Biochemist: A histidine sits on one of the target's strands, between an arginine and a valine. The protein is UPF0262 protein ENJ57_02930, from a Hyphomicrobiales bacterium, or possibly one domain of it.

The target sequence is MTQNEYLADVILDEKSLSPASRDIMHERQMAIYDLLEENSFHVIGASGGPYILHLSAVENRLAFQISDEKGSFRHVILLSMTSFRKVIKEYFALLEVYFEAIRNASPSRIEAIDMGRRGIHDEGSEILKTRLEGKVEVDKATARRLFTLICALHWKP

The starting binder, a nanobody, is QVQLVESGGGLVQTGDSLRLSCAASGRTSDIQILGWFRQAPGKERELVAAILRSGSITYYADFAKGRFTISRDNAKNMLYLRMSSLKPEDTAVYYCAAIDREDATVGEEWYNYWGQGTQVTVSS

Co-folded model of the target and the binder:
């Protein structure tokens, strides 16, 4: 891998995305922070990074507009959200169960719910990594953090 | 199936403007990205500009920025490329191309429909 193959910034096109409560906006910012802290992001066919990623929603698709820091390189990736619909729904369902459980459930029940959450997250991250093949190469950690961000973009209060 | 037919090419002089058109027919509702490519003699085909179905996102190669404008008319199933400040190095066959895949990017290998091309020649 050449050096500088990473995301230096992620910018959300808020006009195209679901309206967000204060809590959802915080979750999105934390997901971006976690992703940017350390990541591997290689755009196939590009001359190299680091990259700036603009994310926007276009119908049932997520558009990745990728540029270098000076804006001289640009690339567009369009991903269908169809294959993620089920796993994102399951992720949010378990997240709701988790938040209810931490108030009143036994430690063993909380651990079981948390294991289920991690399993769904791993599944969604693997789907994302596979759908990016041929377009962008990411390592597992980057795929997980990017999937977390994608979930936060589709969270409906 | 989608068919693409280019028109509007011709011989012009340096500094002139020219508008290329591309008529799309067939199952055009599935098209996600439309683009213009060009190929000069002895060179590889290269992306000039691309536009999403919605029209919300456009992409331009560096040589096209500021000089070329891609646009579309969904009602007429037309794609356009307005070229201004033309130079001899813009001489090429220009192709209209389309992607109907669920996942896509603007790289040449992702376009699955191509027109026959229209020649643009810019004299000095």
């Amino acid at each position: 891998m050449t050096q500088n193959e990473y995301l230096a910034d992620v910018i959300l096109d808020e006009k195209s995305l679901s309206p967000a409560s204060r809590d959802i906006m915080h979750e999105r910012q934390m997901a971006i922070y976690d992703l940017l802290e350390e990541n591997s992001f290689h755009v196939i066919g590009a001359s190299g990074g680091p990259y700036i990623l603009h994310l926007s929603a276009v119908e049932n698709r997520l558009a990745f507009q990728i540029s270098d820091e000076k804006g001289s390189f640009r690339h567009v990736i369009l991903l269908s959200m169809t294959s993620f619909r089920k796993v994102i729904k399951e992720y949010f369902a378990l997240l709701e169960v988790y938040f209810e459980a931490i108030r009143n459930a036994s430690p063993s029940r909380i651990e079981a719910i948390d294991m289920g959450r991690r399993g769904i997250h791993d599944e969604g991250s693997e789907i994302l990594k596979t759908r990016l093949e041929g377009k962008v190469e990411v390592d597992k950690a980057t795929a997980r953090r990017l999937f977390t961000l994608i979930c936060a973009l589709h969270w409906k209060p | 199936q989608v068919q693409l037919v280019e028109s509007g090419g011709g011989l012009v002089q340096t500094g002139d403007s020219l508008r290329l058109s591309c008529a799309a027919s067939g199952r055009t509702s599935d098209i996600q990205i439309l683009g213009w490519f060009r190929q000069a003699p002895g060179k590889e085909r290269e992306l000039v500009a691309a536009i999403l179905r919605s029209g919300s996102i456009t992409y331009y190669a560096d040589f096209a920025k500021g000089r070329f404008t891609i646009s579309r008319d969904n009602a007429k199933n037309m794609l356009y490329l307005r070229m201004s400040s033309l130079k001899p190095e813009d001489t090429a066959v220009y192709y209209c191309a389309a992607i109907d895949r669920e996942d896509a990017t603007v790289g040449e290998e992702w376009y699955n429909y191509w027109g026959q091309g229209t020649q643009v020649t810019v004299s000095s």

Structural biologist: Every structure and outcome here comes from a model, so each is plausible but untested. Numbering runs sequentially along each chain, without an antibody scheme.

Biochemist: The first step is D103M, in the binder's CDR3. Does it sacrifice binding strength?

Structural biologist: Yes, predicted strength falls. Methionine replaces a charge with a greasy chain, but neither version has a reliable placement on the target, so contacts can't explain the loss. The start remains the running best.

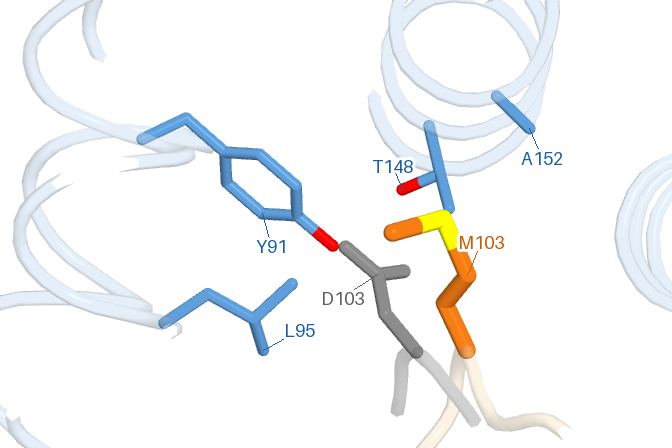
D103M near target Tyr91, Leu95, Thr148 and Ala152, the old binder laid onto the new pose, with the old side chain gray, the new one orange and target residues blue. These views use one predicted model apiece and draw its polar contacts as dashes; only those that persist from model to model count as bonds in the text.

Biochemist: Is S56G, in CDR2, likely to strengthen binding?

Structural biologist: No, it probably weakens it. Glycine may loosen the loop, though with the docking still uncertain that is a guess. Ser56 stays.

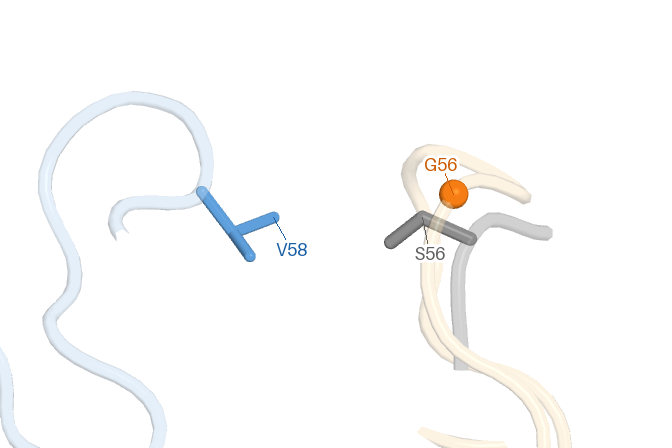
S56G with target Val58.

Biochemist: Is A104V, in CDR3, an improvement or a regression over the running best?

Structural biologist: A predicted regression. Valine adds branched bulk near the backbone, and again there is no trustworthy interface to read. Ala104 stays.

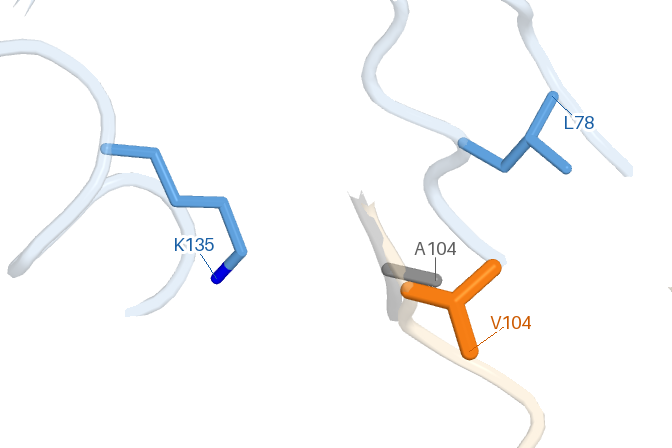
A104V with target Leu78 and Lys135.

Biochemist: Is V106I, in the same loop, harmful or helpful to the complex?

Structural biologist: Helpful, the model says. The binder now settles into a defined position, with Ile106 against the target's histidine, His75. The extra carbon may give it better reach to the ring. This becomes the running best.

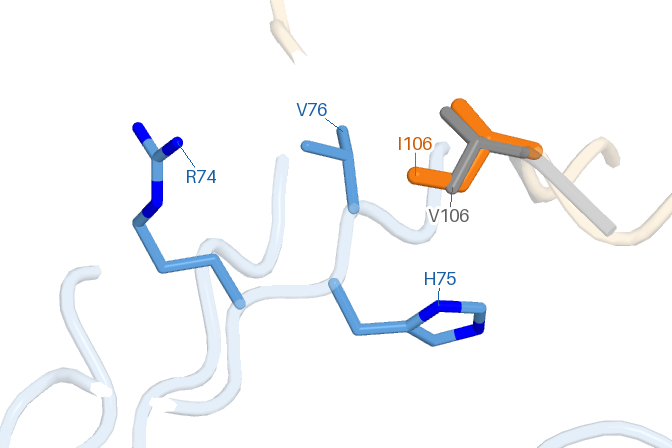
V106I with target Arg74, His75 and Val76.

Biochemist: Is binding diminished in the T105I variant?

Structural biologist: Yes, it is expected to be. Binder Thr105 hydrogen-bonds to target His75 and the backbone of Val76, and touches Ile77. Isoleucine has no hydroxyl for such bonds, and the docking becomes uncertain. We discard it.

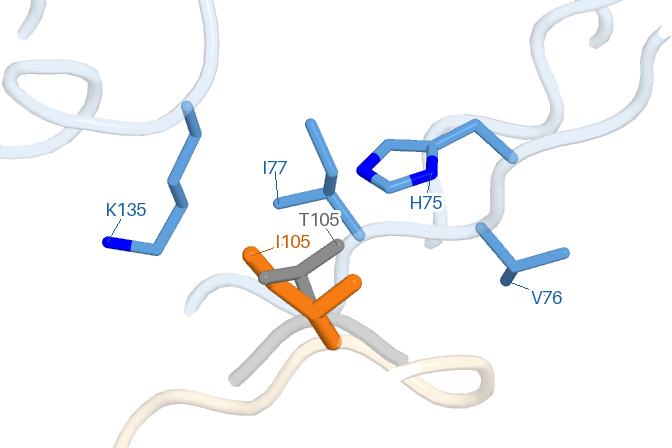
T105I with target His75, Val76, Ile77 and Lys135.

Biochemist: Does Y59D, in CDR2, compromise recognition of the target?

Structural biologist: Yes, severely, in the prediction. Binder Tyr59 lies against target Arg74, and with aspartate the model can't place the binder reliably. An opposite charge seems a poor substitute for an aromatic face beside this arginine. Tyr59 stays.

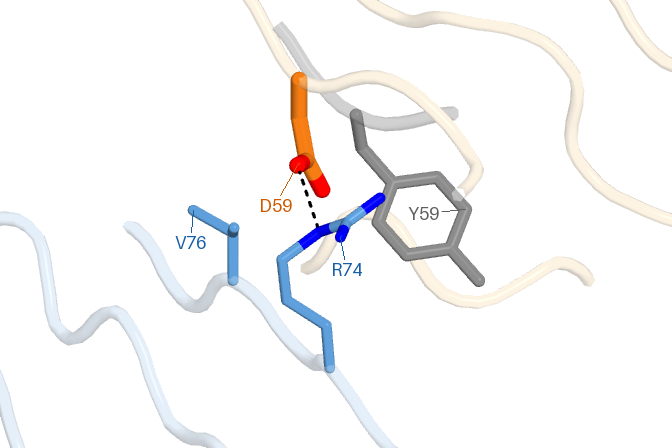
Y59D with target Arg74 and Val76.

Biochemist: Does L52F+I106Y sacrifice binding strength?

Structural biologist: Yes, the computed loss is large. Binder Leu52, in CDR2, nestles against target Val58 and Leu78, while Ile106 meets His75. With both turned aromatic, the defined complex disappears. Crowding is plausible, but this step can't say which ring is responsible. Neither is kept.

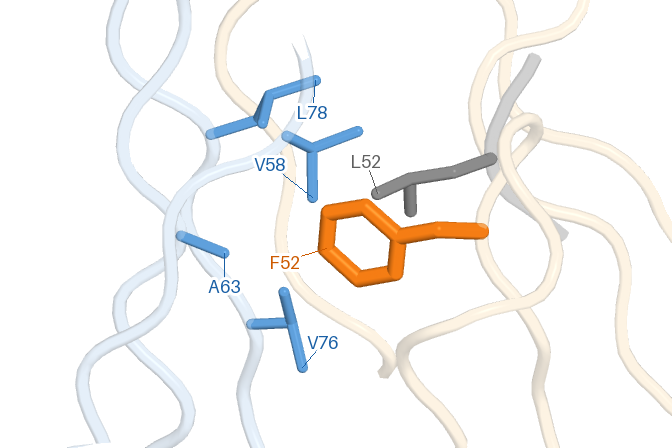
L52F with target Val58, Ala63, Val76 and Leu78.

Biochemist: Is W110R, in CDR3, likely to strengthen binding?

Structural biologist: No, it probably weakens it. Binder Trp110 rests on Lys135 in a target loop. Arginine would put a positive charge near that lysine, which may be why the placement becomes doubtful. Trp110 stays.

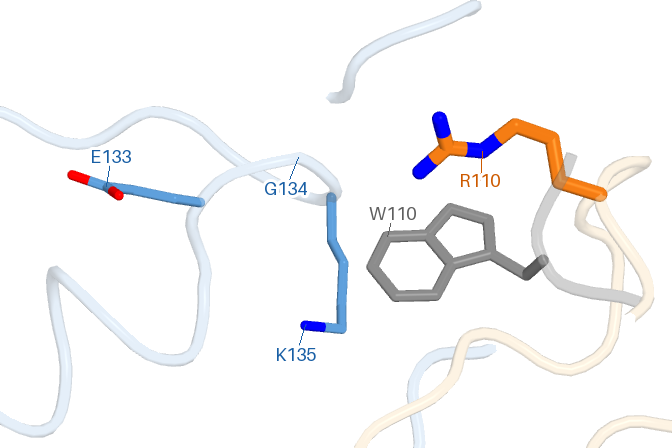
W110R with target Glu133, Gly134 and Lys135, the variant laid onto the earlier design's pose.

Biochemist: Is A104W an improvement or a regression?

Structural biologist: A regression, as modelled. Binder Ala104 forms a main-chain hydrogen bond with target Leu78, and the tryptophan variant has no dependable docking. With backbones that close, a big side chain may be hard to accommodate. We keep alanine.

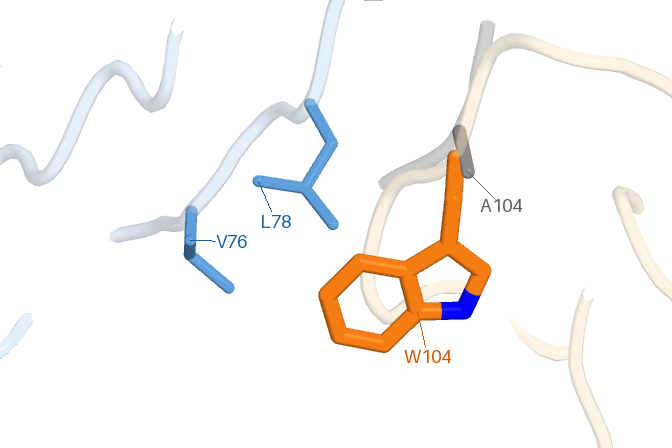
A104W with target Val76 and Leu78.

Biochemist: Is L52N+D103S+G107F harmful or helpful?

Structural biologist: Very harmful, by prediction, and the interface is no longer defined. Asparagine puts a polar group where binder Leu52 meets the hydrophobic pair. Serine removes the charge of Asp103, which forms a salt bridge with target Arg131, hydrogen-bonds to the Ser80 backbone and touches Leu79. Phenylalanine adds bulk at Gly107, which has no lasting contact. Any of them could be responsible, and all are dropped.

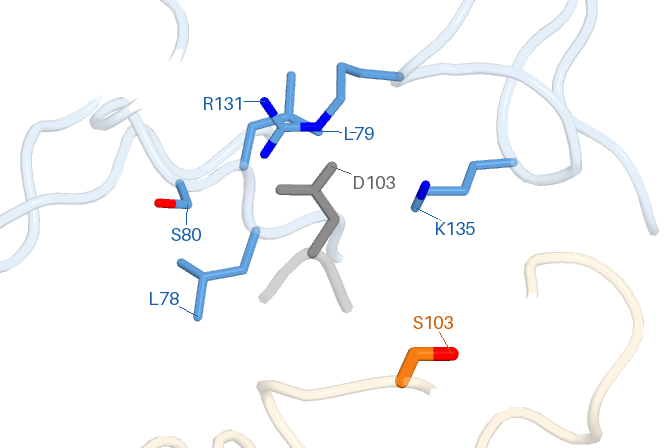
D103S with target Leu78, Leu79, Ser80, Arg131 and Lys135, the variant laid onto the earlier design's pose.

Biochemist: Is binding diminished with T105I+W110V?

Structural biologist: Yes, sharply, in the model, and the docking is unreliable. The binder gives up the hydroxyl facing target His75 and the ring covering Lys135. T105I already costs something alone, and the larger drop suggests valine adds to it. The running best is unchanged.

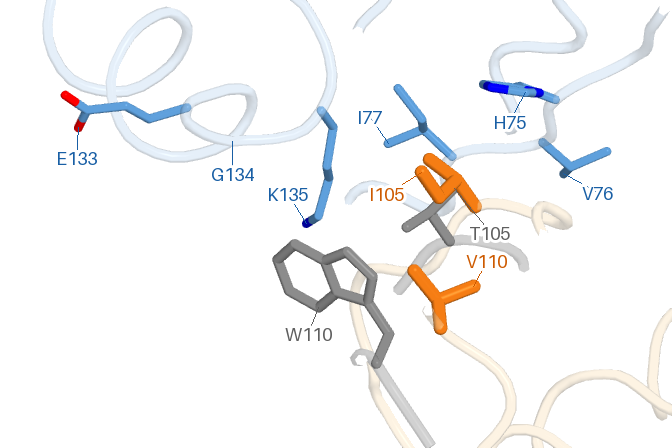
T105I+W110V with target His75, Val76, Ile77, Glu133, Gly134 and Lys135.

Biochemist: Does S54D, in CDR2, compromise recognition?

Structural biologist: No, predicted recognition improves. Binder Ser54 only grazes target Val58 and Glu59, and the aspartate sits near Glu59, negative beside negative. That should repel, so the contacts don't explain the gain. It is carried forward.

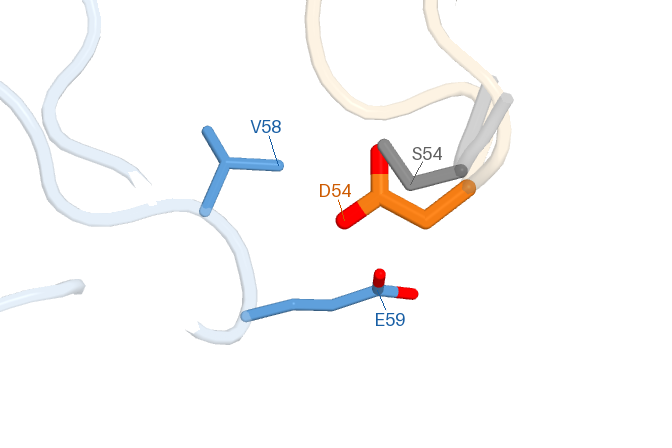
S54D with target Val58 and Glu59.

Biochemist: Does T105S sacrifice binding strength?

Structural biologist: No, computed strength improves greatly. Binder Ser105 keeps the hydrogen bond to target His75 and the contact with Ile77, and now lies against the histidine too, though the bond to the Val76 backbone goes. Binder Ile57 also gains contact with Val76. Perhaps shedding the methyl while keeping the hydroxyl lets the loop seat better. This is the new running best.

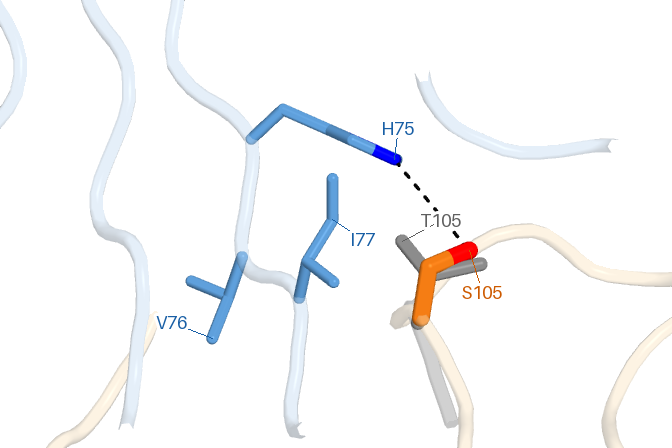
T105S with target His75, Val76 and Ile77.

Biochemist: Is D54R+G55S likely to strengthen binding?

Structural biologist: Yes, likely. Binder Arg54 lies along target Glu59, replacing the like-charge pairing with a salt bridge, while binder Arg53 loses its own bridge to that glutamate. Ser55 touches target Val58, where glycine had no stable contact, and binder Glu102 gains a bridge to Arg131. The charges now match, but I can't divide the credit between the substitutions. Both are kept.

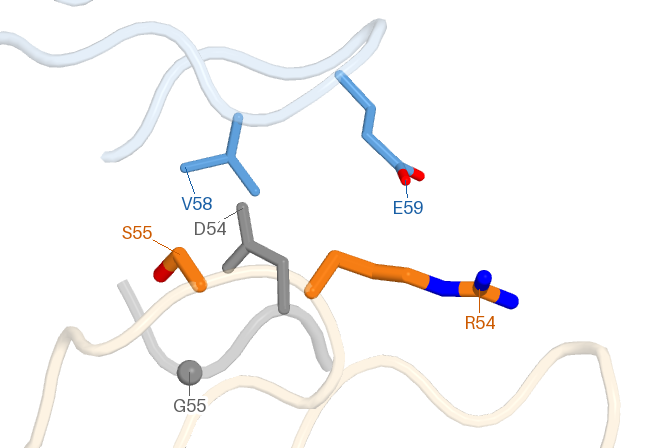
D54R+G55S with target Val58 and Glu59.

Biochemist: Is Y59W+S105D+G107D an improvement or a regression?

Structural biologist: A predicted improvement. Binder Trp59 keeps tyrosine's contact with target Arg74, adds a hydrogen bond to its backbone and reaches Val76. Ser105 at this point touches His75, Ile77 and Lys135, whereas Asp105 meets only His75 and hydrogen-bonds to it. Asp107 rests against that histidine, which glycine only brushed, and forms a salt bridge with Lys135.

Meanwhile binder Ile33 leaves target Leu78, Glu102 loses its bridge to Arg131, and Trp110 comes off Lys135. The broader ring and the acids near a lysine presumably outweigh that, though no substitution is isolated. All three go forward.

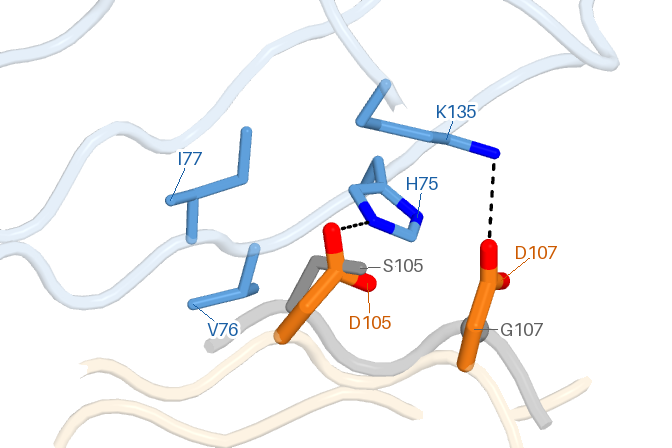
S105D+G107D with target His75, Val76, Ile77 and Lys135.

Biochemist: Is R54S+A104F+D105V harmful or helpful?

Structural biologist: Very harmful, according to the model. Binder Ser54 has a hydrogen bond to target Glu59 in place of the salt bridge. Phe104 keeps the main-chain bond to Leu78 and leans on Arg61 and Leu78. Val105 touches His75 and Lys135 but loses aspartate's hydrogen bond.

The surroundings shift too. Binder Ile57 gains target Val58, Trp59 gains Leu78, and Asp107 hydrogen-bonds to His75, while Gln32, Leu52 and Ser55 lose their contact with Arg61, Leu78 and Val58, respectively. The added hydrophobic surface apparently fails to repay the losses, though I can't blame a single substitution. All are rejected.

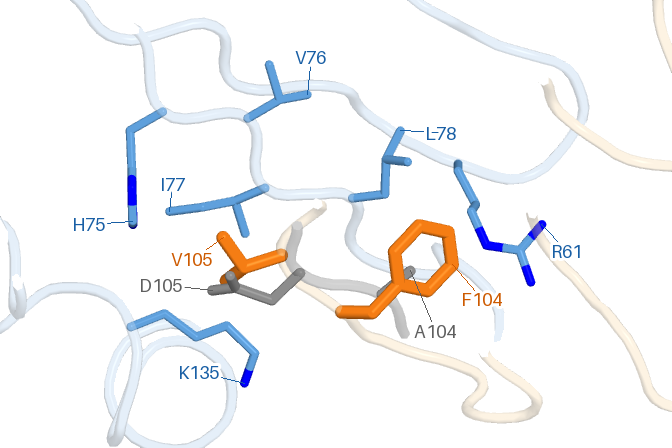
A104F+D105V with target Arg61, His75, Val76, Ile77, Leu78 and Lys135.

Biochemist: Is binding diminished with L52F alone?

Structural biologist: Yes, a steep fall is predicted. Binder Leu52 sits against target Val58 and Leu78, and phenylalanine is enough to leave the complex unresolved. It is hydrophobic too, so size or shape is the likely trouble. Leucine stays.

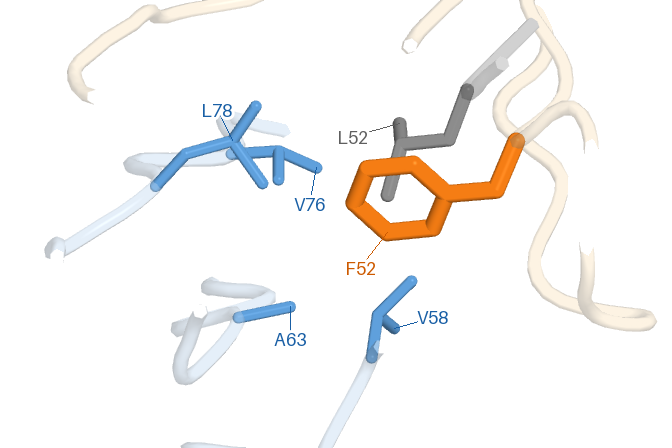
L52F with target Val58, Ala63, Val76 and Leu78.

Biochemist: Which design is best overall?

Structural biologist: The one carrying S54R+G55S+Y59W+T105D+V106I+G107D relative to the start. It is predicted to bind far better, with an interface the model is confident about.

Its sequence is QVQLVESGGGLVQTGDSLRLSCAASGRTSDIQILGWFRQAPGKERELVAAILRRSSITWYADFAKGRFTISRDNAKNMLYLRMSSLKPEDTAVYYCAAIDREDADIDEEWYNYWGQGTQVTVSS

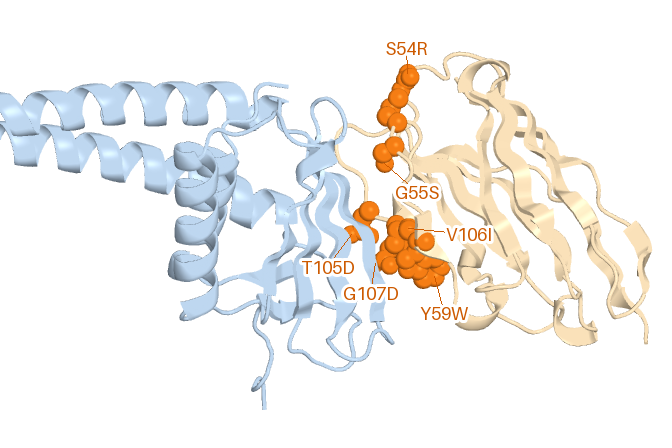
The whole final complex, with the target pale blue, the binder pale orange and side chains that differ from the start as orange spheres.

Biochemist: What does this target want from a binder?

Structural biologist: The predictions favor a CDR3 running along the target strand from His75 to Ser80, with main-chain bonds from binder Ala104 to Leu78 and Ile106 to Val76. They favor alanine at 104, a small polar residue such as serine or aspartate at 105, and isoleucine at 106 against His75. Acidic residues flank this stretch: binder Asp103 pairs with target Arg131, Asp107 pairs with Lys135, and Glu102 hydrogen-bonds to Ser80 and Arg61. From CDR1, Gln32 also holds Arg61.

In CDR2, they favor leucine at 52 against target Val58 and Leu78, and an aromatic at 59 beside Arg74, which also forms a salt bridge with binder framework residue Asp62. Arginine at 54 suits target Glu59, with Ser55 beside Val58, though aspartate at 54 also beats serine, so charge isn't the whole story there.

What they disfavor in the binder is phenylalanine at 52, aspartate at 59, extra bulk at 104, branched hydrophobic side chains at 105, and arginine at 110.